# An antibody Fv against a ribbon-helix-helix protein

The antibody Fv covered a mostly helical surface on a ribbon-helix-helix domain-containing protein from Rhodospirillales. Aliphatic and aromatic side chains formed a hydrophobic patch there, bordered by acidic and basic residues.

Target sequence: MRLTGKNGLVLKNVTVLGRRTSLRLEPMMWRGLNEICEREGLALNEVCNLVEGRRVQSSLTAAIRVFTLSYFRTAAQEKRGWKPIPASQYPTISKNK

Starting design: VH: EVQLVQSGAEVKKPGASVKVSCKASGYDDNDMRRHWVRQAPGQGLEWIGYIDPDNGSTTYRRKFQGRVTMTADTSTSTVYMELSSLRSEDTAVYYCARRKGRILFRHFLYWGQGTLVTVSS VL: DVQVTQSPSSLSASVGDRVTITCRSSQSSTEDLGFPSLSWYLHKPGKAPQLLIYETSRRASGVPDRFSGSGSGTDFTLTISSLQPEDFATYYCQQSGFRLYTFGQGTKVEIK

In silico complex, binder last:
């Protein structure tokens, strides 16, 4: 079931760890989540379960926004879109230590 | 379903080079990076590195830096690993492998059948 | 440079035995996204490695319930609750980073 939320947010019902709840997110956040689902081969509820299992003190909605941002930031860094490195060089990233 | 098919066994002399291919088939291409892993006789699995076919970028374990070169031909969905200056200790079965996911699932779900490379005089 | 050490290097067991294999990593296996990156593989001669466990404790599709994984931080365990004839193989743990991947040395499980 999908409801159009006030203030431009879109509400969708999801099942999280066996419980029904709702998410109210911006259309661009829903597009980002859908892209994550397609790229990873996951259903929306599976992504929500992953995020809920790691959530500590934020709301589920806030945790999903952070997860979505972190996902695309990580994807960009992995593809070397931030800084080109010659293919013949072994990358040494000091934060991995 | 993704399938990885590798080129056949090779016999090489010390000092030569070998180039092993790995062709992907199927319509599931959620992670295009191809990883290479080898196992020498009596030894464990050893990760060598990967290539990202999208942009040709590579990452190699330091032990192999300078001797390994990975390339990709996206028109045939094939990647290649070339190992130069072969020694007898490079005798191994070489596997290509692919992760299940792009960012979230980093385990190797898909493996090629393996290519035996024998280095002997 | 991540080092991954398995224990024991080999063991002998009988069908029906409970088998425990440990894996220690020199660095925590928690990724930047907070998901565990520790996996277990089974490997038999002449065959490609087979994924058993991913993300510390999740069984791969088709893997029997007798396989379980646990652990956190740097210490991890694979348990086979009741060893079957097809389980005699070499087992590897693997830590995955964004760019670098490290296998343990392997544990060979042999029939007693």
């Amino acid at each position: 079931m999908r409801l159009t939320g006030k203030n431009g947010l879109v509400l969708k019902n999801v099942t999280v760890l066996g419980r029904r709840t709702s998410l109210r997110l911006e259309p661009m956040m829903w597009r980002g989540l859908n892209e994550i689902c397609e790229r990873e081969g996951l259903a929306l509820n599976e992504v929500c379960n992953l995020v809920e299992g790691r959530r500590v003190q934020s709301s589920l909605t806030a945790a999903i926004r952070v997860f979505t941002l972190s996902y695309f930031r990580t994807a960009a860094q992995e593809k070397r879109g931030w800084k080109p490195i010659p293919a013949s060089q072994y990358p040494t990233i000091s934060k991995n230590k | 379903e993704v399938q990885l098919v590798q080129s056949g066994a090779e016999v090489k002399k010390p000092g030569a080079s070998v180039k092993v291919s790995c062709k992907a088939s199927g319509y599931d291409d959620n992670d295009m990076r191809r990883h290479w892993v080898r196992q020498a006789p009596g030894q464990g699995l050893e990760w060598i590195g990967y290539i990202d076919p999208d942009n040709g970028s590579t990452t190699y374990r330091r032990k192999f830096q300078g001797r390994v070169t990975m390339t990709a031909d996206t028109s045939t969905s094939t990647v290649y690993m070339e190992l130069s200056s072969l020694r007898s200790e490079d005798t191994a079965v070489y596997y290509c492998a692919r992760r299940k996911g792009r960012i979230l699932f980093r385990h190797f779900l898909y493996w090629g059948q393996g290519t035996l490379v024998t280095v002997s005089s | 440079d991540v080092q991954v050490t398995q224990s024991p290097s080999s063991l002998s067991a009988s069908v029906g035995d409970r088998v425990t294999i440990t894996c220690r990593s020199s660095q925590s296996s928690t990724e930047d996204l907070g998901f565990p990156s520790l996996s277990w593989y089974l490997h038999k001669p002449g065959k490609a490695p087979q994924l058993l466990i991913y993300e510390t404790s999740r069984r791969a599709s088709g893997v029997p319930d007798r396989f379980s994984g646990s652990g956190s931080g740097t210490d991890f365990t694979l348990t086979i609750s009741s060893l079957q004839p097809e389980d005699f193989a070499t087992y590897y743990c693997q830590q995955s980073g964004f760019r670098l991947y490290t296998f343990g040395q392997g544990t060979k499980v042999e029939i007693k």

All structures and effects came from a computer model's assessment of the interface, and nothing was measured in a laboratory. Each candidate was built on, and compared with, the best design so far, called the working design. Binder residues are marked HC (heavy chain) or LC (light chain) and numbered sequentially along each chain; unmarked residues are the target's.

## The charged rim and the heavy-chain loops

The first candidate combined HC N55D and LC L100P, at positions with no lasting target contact. Predicted binding was essentially unchanged, and neither was kept. HC D55 formed a salt bridge with K79, while LC P100 remained unengaged. An exposed ion pair may barely repay the cost of shedding water.

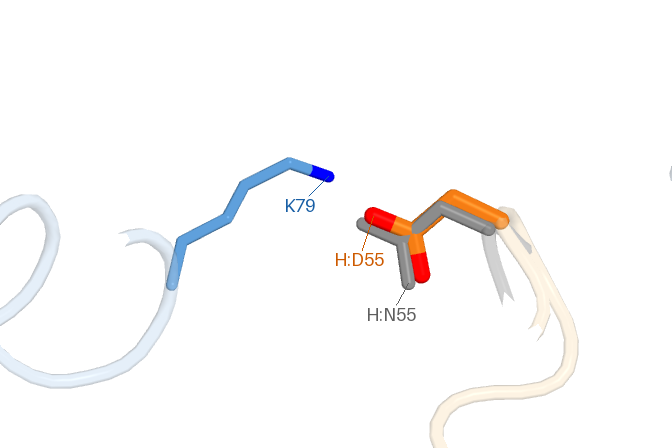
HC N55D near K79, with the old binder overlaid on the new pose, the old side chain gray, the new one orange and the target blue. Each close-up shows one of several predicted models, with close polar atoms joined by dashes; the discussion ignores those that don't recur across predictions.

HC G101L and HC R106Y replaced a glycine that grazed E40 and an arginine that paired with E78. Predicted affinity decreased sharply, and the binder could not be placed reliably. Losing the salt bridge was one plausible cause.

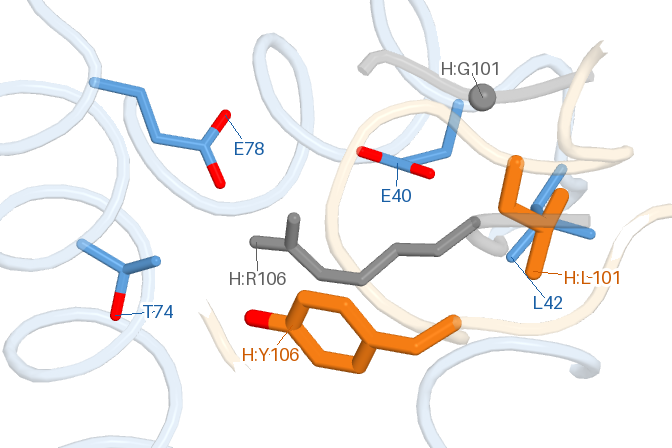
HC G101L and HC R106Y with E40, L42, T74 and E78.

HC S57D altered a serine resting on R80, and HC L104F enlarged a leucine lying against E40, F67 and Y71. Predicted binding was weaker. The aspartate gained a salt bridge to R80 and the phenylalanine added L50, so the contacts did not explain the decline.

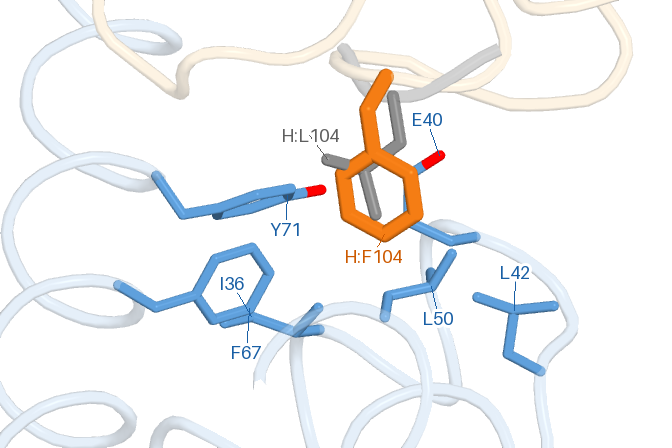
HC L104F among E40, L50, F67 and Y71.

HC L104P changed the same leucine, alongside HC R106D at the E78 salt bridge and LC D32G at a position without steady contact. The combination was expected to hurt badly, and no dependable pose emerged. Proline may have distorted the CDR-H3 loop, and aspartate could have repelled E78.

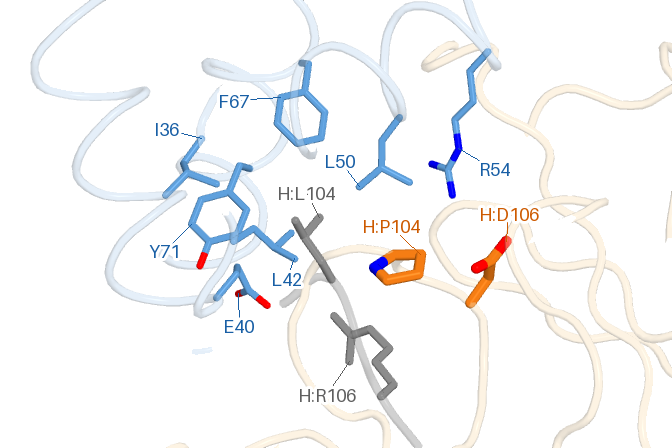
HC L104P and HC R106D with E40, L50, F67 and Y71.

## The hydrophobic patch and its edges

HC F105L trimmed a side chain touching L42 and L50, while LC L33W enlarged one touching S70. Predicted affinity increased, and this became the working design. HC L105 kept both partners, and LC W33 reached P84. In the shifted pose, HC L104 gained L50, LC F35 gained Y71 and LC P36 made a backbone hydrogen bond to R54. Better nonpolar packing may have outweighed the polar links to E78 that HC R33 and HC R99 gave up.

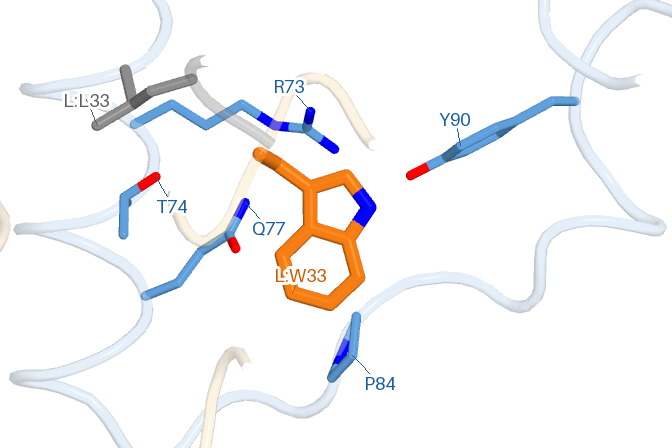
LC L33W near T74, Q77 and P84, with the old binder overlaid on the new pose.

HC G101F, at the glycine beside E40, came with LC F98I, whose original ring lay against T74, Q77, E78 and P84. The pair was expected to hurt. HC F101 met E40 and L42, but LC I98 missed P84, and HC L105 left L42 and L50. The packing lost perhaps exceeded the packing gained.

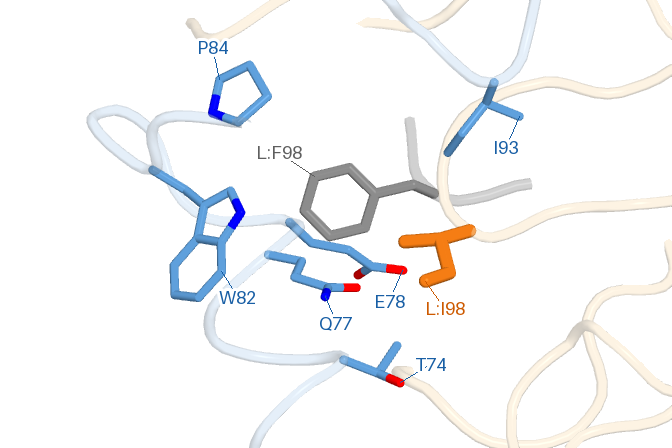
LC F98I beside T74, Q77, E78 and P84.

HC I103V shortened a side chain seated on Y71, T74, A75 and E78. With it came LC S37Q, at a residue brushing R54, and LC R99Q, at one skimming Q77, E78 and G81. Predicted affinity decreased. The valine kept its backbone hydrogen bond to E40 but lost E78, LC Q37 still brushed R54, and LC Q99 disengaged. New salt bridges elsewhere apparently could not offset reduced packing by HC L104 and HC L105.

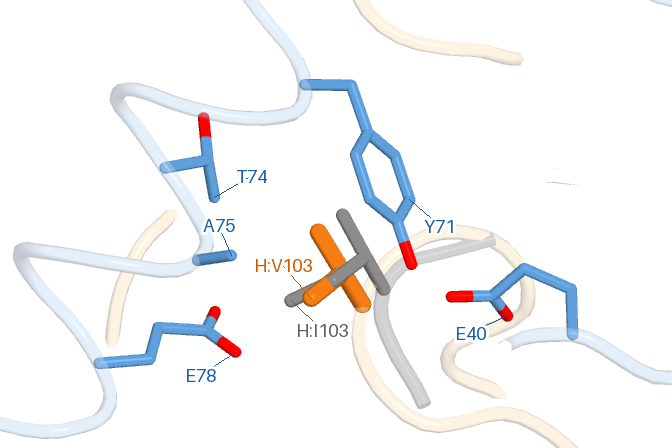
HC I103V with E40, Y71, T74, A75 and E78.

HC I103V was next paired with HC G101L, changing both that isoleucine and the glycine near E40. Predicted binding was far weaker, with no trustworthy pose to interpret. Both candidates containing HC L101 had fared very poorly, which cast suspicion on it without isolating it.

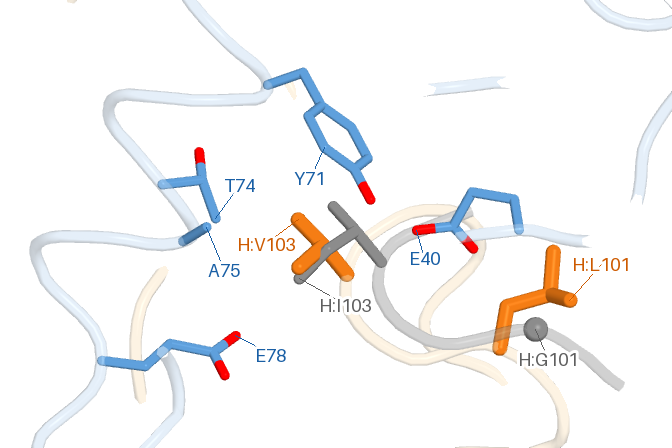
HC I103V and HC G101L near E40, Y71 and T74.

## The light chain beside R54 and Q77

LC P36E replaced the proline whose backbone bonded to R54, and LC R99Q again replaced the arginine near Q77, E78 and G81. Predicted affinity held about level, so the working design stood. Glutamate preserved the hydrogen bond, as main-chain interactions often allow. The glutamine made no steady contact, suggesting that the arginine's glancing ones mattered little in this pose.

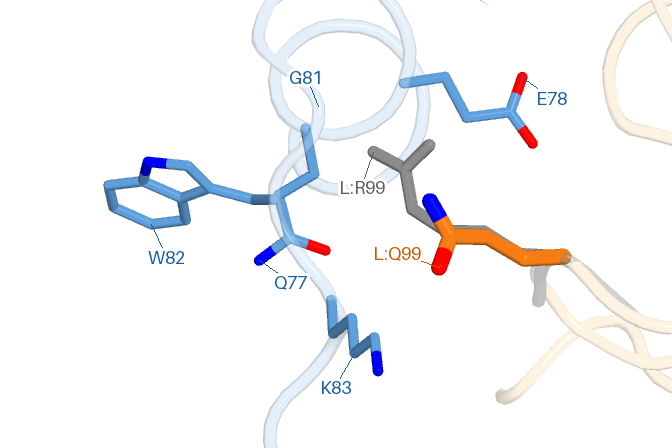
LC R99Q near Q77, E78 and G81.

LC E55S removed a glutamate that touched L50 and paired with R54, while LC F98I and LC R99K altered the neighbors facing Q77 and E78. Together they made predicted binding weaker. The serine lost both contacts, the isoleucine retained only T74 and E78, and the lysine stayed peripheral. The missing salt bridge and the missing aromatic ring were both plausible contributors.

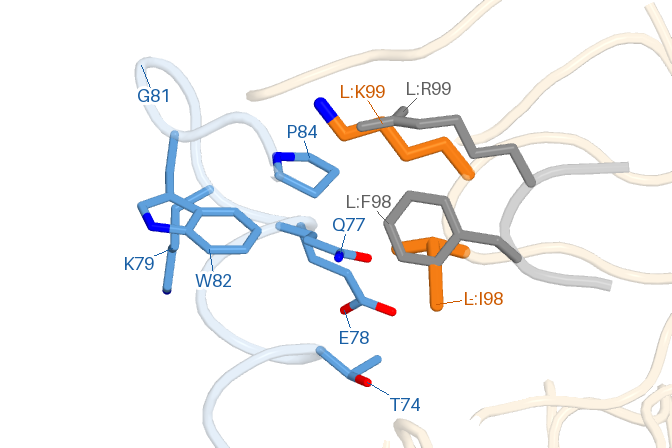
LC F98I and LC R99K with T74, Q77, E78 and P84.

## The surface from E40 to F67

HC G101F returned with HC R102L and LC D32L. The glycine had grazed E40, the arginine had bonded to E40 through its backbone, and the aspartate had just reached S70. Predicted binding was stronger, and all three substitutions were carried forward. HC F101 rested on L42, HC L102 kept the backbone bond and leaned on R39, and LC L32 settled against R54, V66 and F67. The gain probably reflected more buried nonpolar surface, perhaps aided by removing a positive charge near R39.

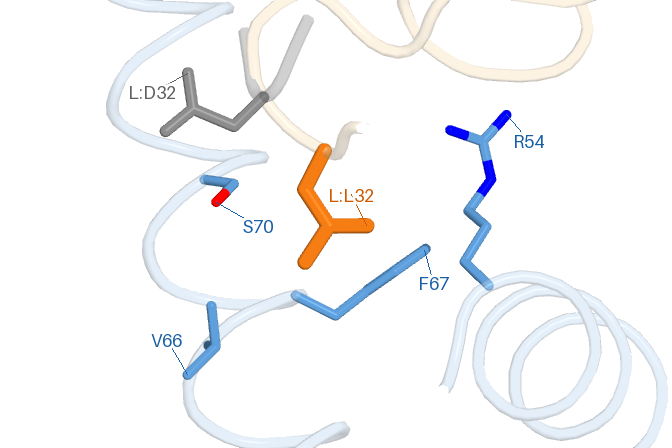
LC D32L with R54, V66, F67 and S70.

HC F101V changed the ring on L42, HC L104M the leucine on E40, L50, F67 and Y71, and LC T30E a threonine on V56. Predicted affinity decreased steeply. The pose was too uncertain to reveal why, although all three substitutions had altered packing residues.

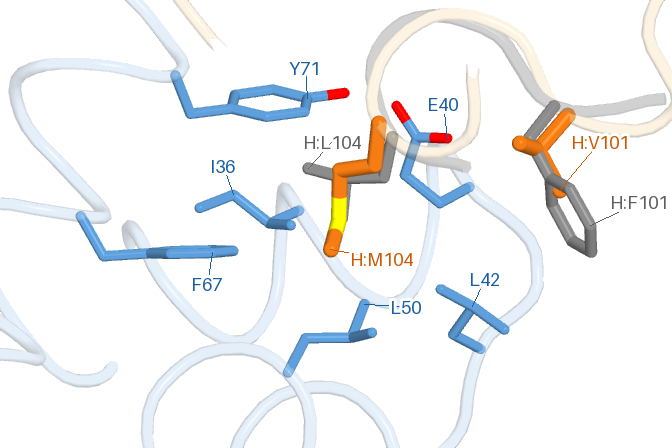
HC L104M and HC F101V near E40, L42 and F67, overlaid on the earlier design's pose.

HC G56D, at a glycine clear of the target, accompanied HC L104Y at that same leucine on the hydrophobic patch. This was expected to hurt greatly, and no reliable arrangement was found. A larger ring with a hydroxyl may have fitted poorly where leucine had sat.

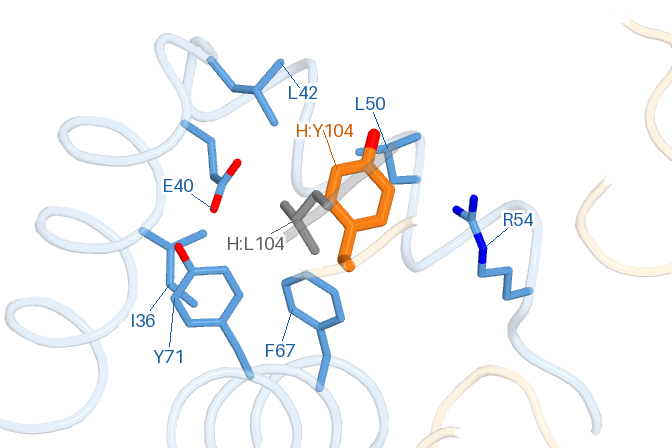
HC L104Y among E40, L50, F67 and Y71.

HC L104H changed the leucine on the patch again, with LC P36Q at the backbone contact to R54. Predicted binding was much weaker, and the binder's placement was unresolved. Histidine's polar ring may have suited the patch poorly. Since candidates with nonpolar replacements had also declined, leucine's particular shape seemed to matter.

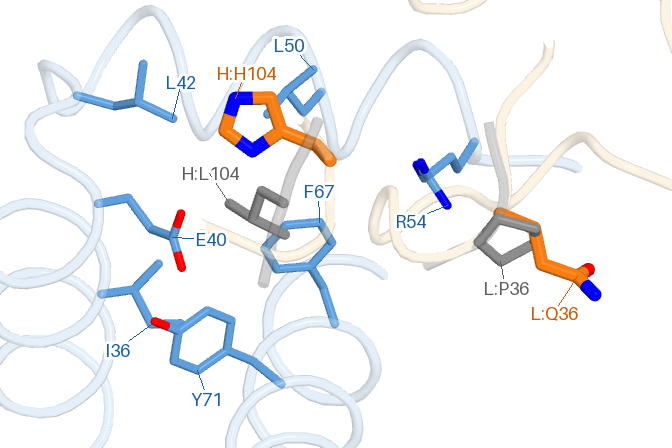
HC L104H and LC P36Q near L50, R54 and F67, overlaid on the earlier design's pose.

## The periphery of the interface

HC D31N and HC G56W changed two residues that had no persistent contact with the target. The pair was expected to help and entered the working design. Neither new residue engaged the target, but the pose moved. HC R99 regained its salt bridge with E78, LC L32 added S70 and LC W33 added R54, while HC L104 lost L50 and HC L105 lost L42 and L50. The benefit was presumably indirect, and these mixed changes did not establish its cause.

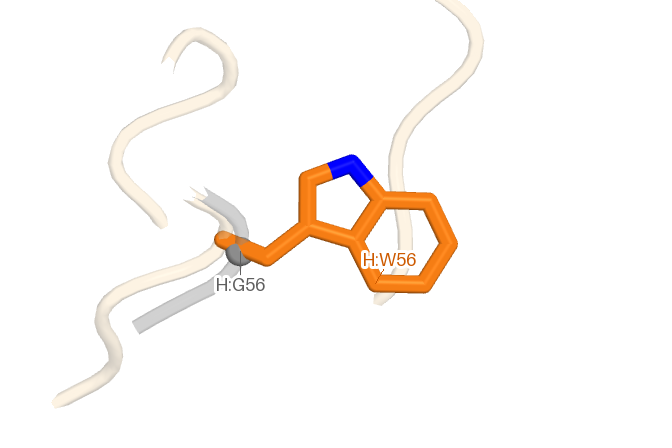
HC G56W, with the old binder overlaid on the new pose and no target residue near enough to draw.

HC T58Y and HC L105W enlarged residues that lightly touched R80 and R54, respectively. LC R58K replaced an arginine that lay along R54 and hydrogen-bonded to the G53 backbone. Predicted affinity decreased greatly. The tryptophan reached L42 and L50, but the tyrosine made no steady contact and LC F98 lost E78. The lysine lost both the hydrogen bond and the packing, possibly leaving its repulsion with R54 uncompensated.

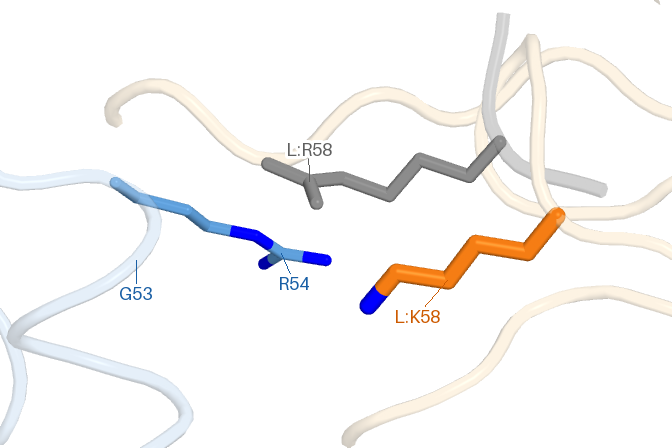
LC R58K beside G53 and R54.

## The interface as a whole

The best design of the series carried HC D31N, HC G56W, HC G101F, HC R102L, HC F105L, LC D32L and LC L33W. Its predicted binding was far stronger than the starting design's, although the interface was modelled with only moderate confidence.

Final design: VH: EVQLVQSGAEVKKPGASVKVSCKASGYDDNNMRRHWVRQAPGQGLEWIGYIDPDNWSTTYRRKFQGRVTMTADTSTSTVYMELSSLRSEDTAVYYCARRKFLILLRHFLYWGQGTLVTVSS VL: DVQVTQSPSSLSASVGDRVTITCRSSQSSTELWGFPSLSWYLHKPGKAPQLLIYETSRRASGVPDRFSGSGSGTDFTLTISSLQPEDFATYYCQQSGFRLYTFGQGTKVEIK

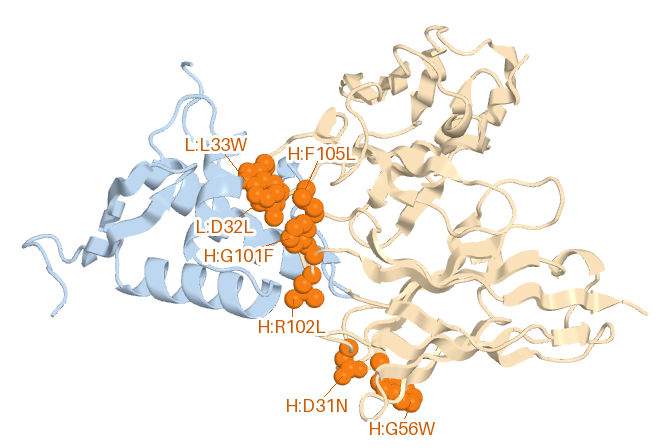
The final complex, with the target pale blue, the binder pale orange and the side chains that differ from the start as orange spheres.

Because substitutions always came in groups, preferences at single positions remained inferences. The predictions favored a branched aliphatic core: HC I103 on Y71, T74 and A75, and HC L104 on E40, F67 and Y71, with backbone hydrogen bonds from HC L102 and HC I103 to E40. Around it they favored nonpolar side chains, with LC L32 and LC W33 near F67 and an aromatic LC F98 over T74, Q77 and E78.

At the rim, the favored design paired HC R33 and HC R99 with E78 and LC E55 with R54, and kept LC R58 on the G53 backbone. Extra salt bridges to K79 or R80 brought no evident benefit. The predictions argued against replacing HC L104, shortening HC I103, removing the ring of LC F98, placing leucine or valine at HC position 101, or giving up HC R106, LC E55 or LC R58.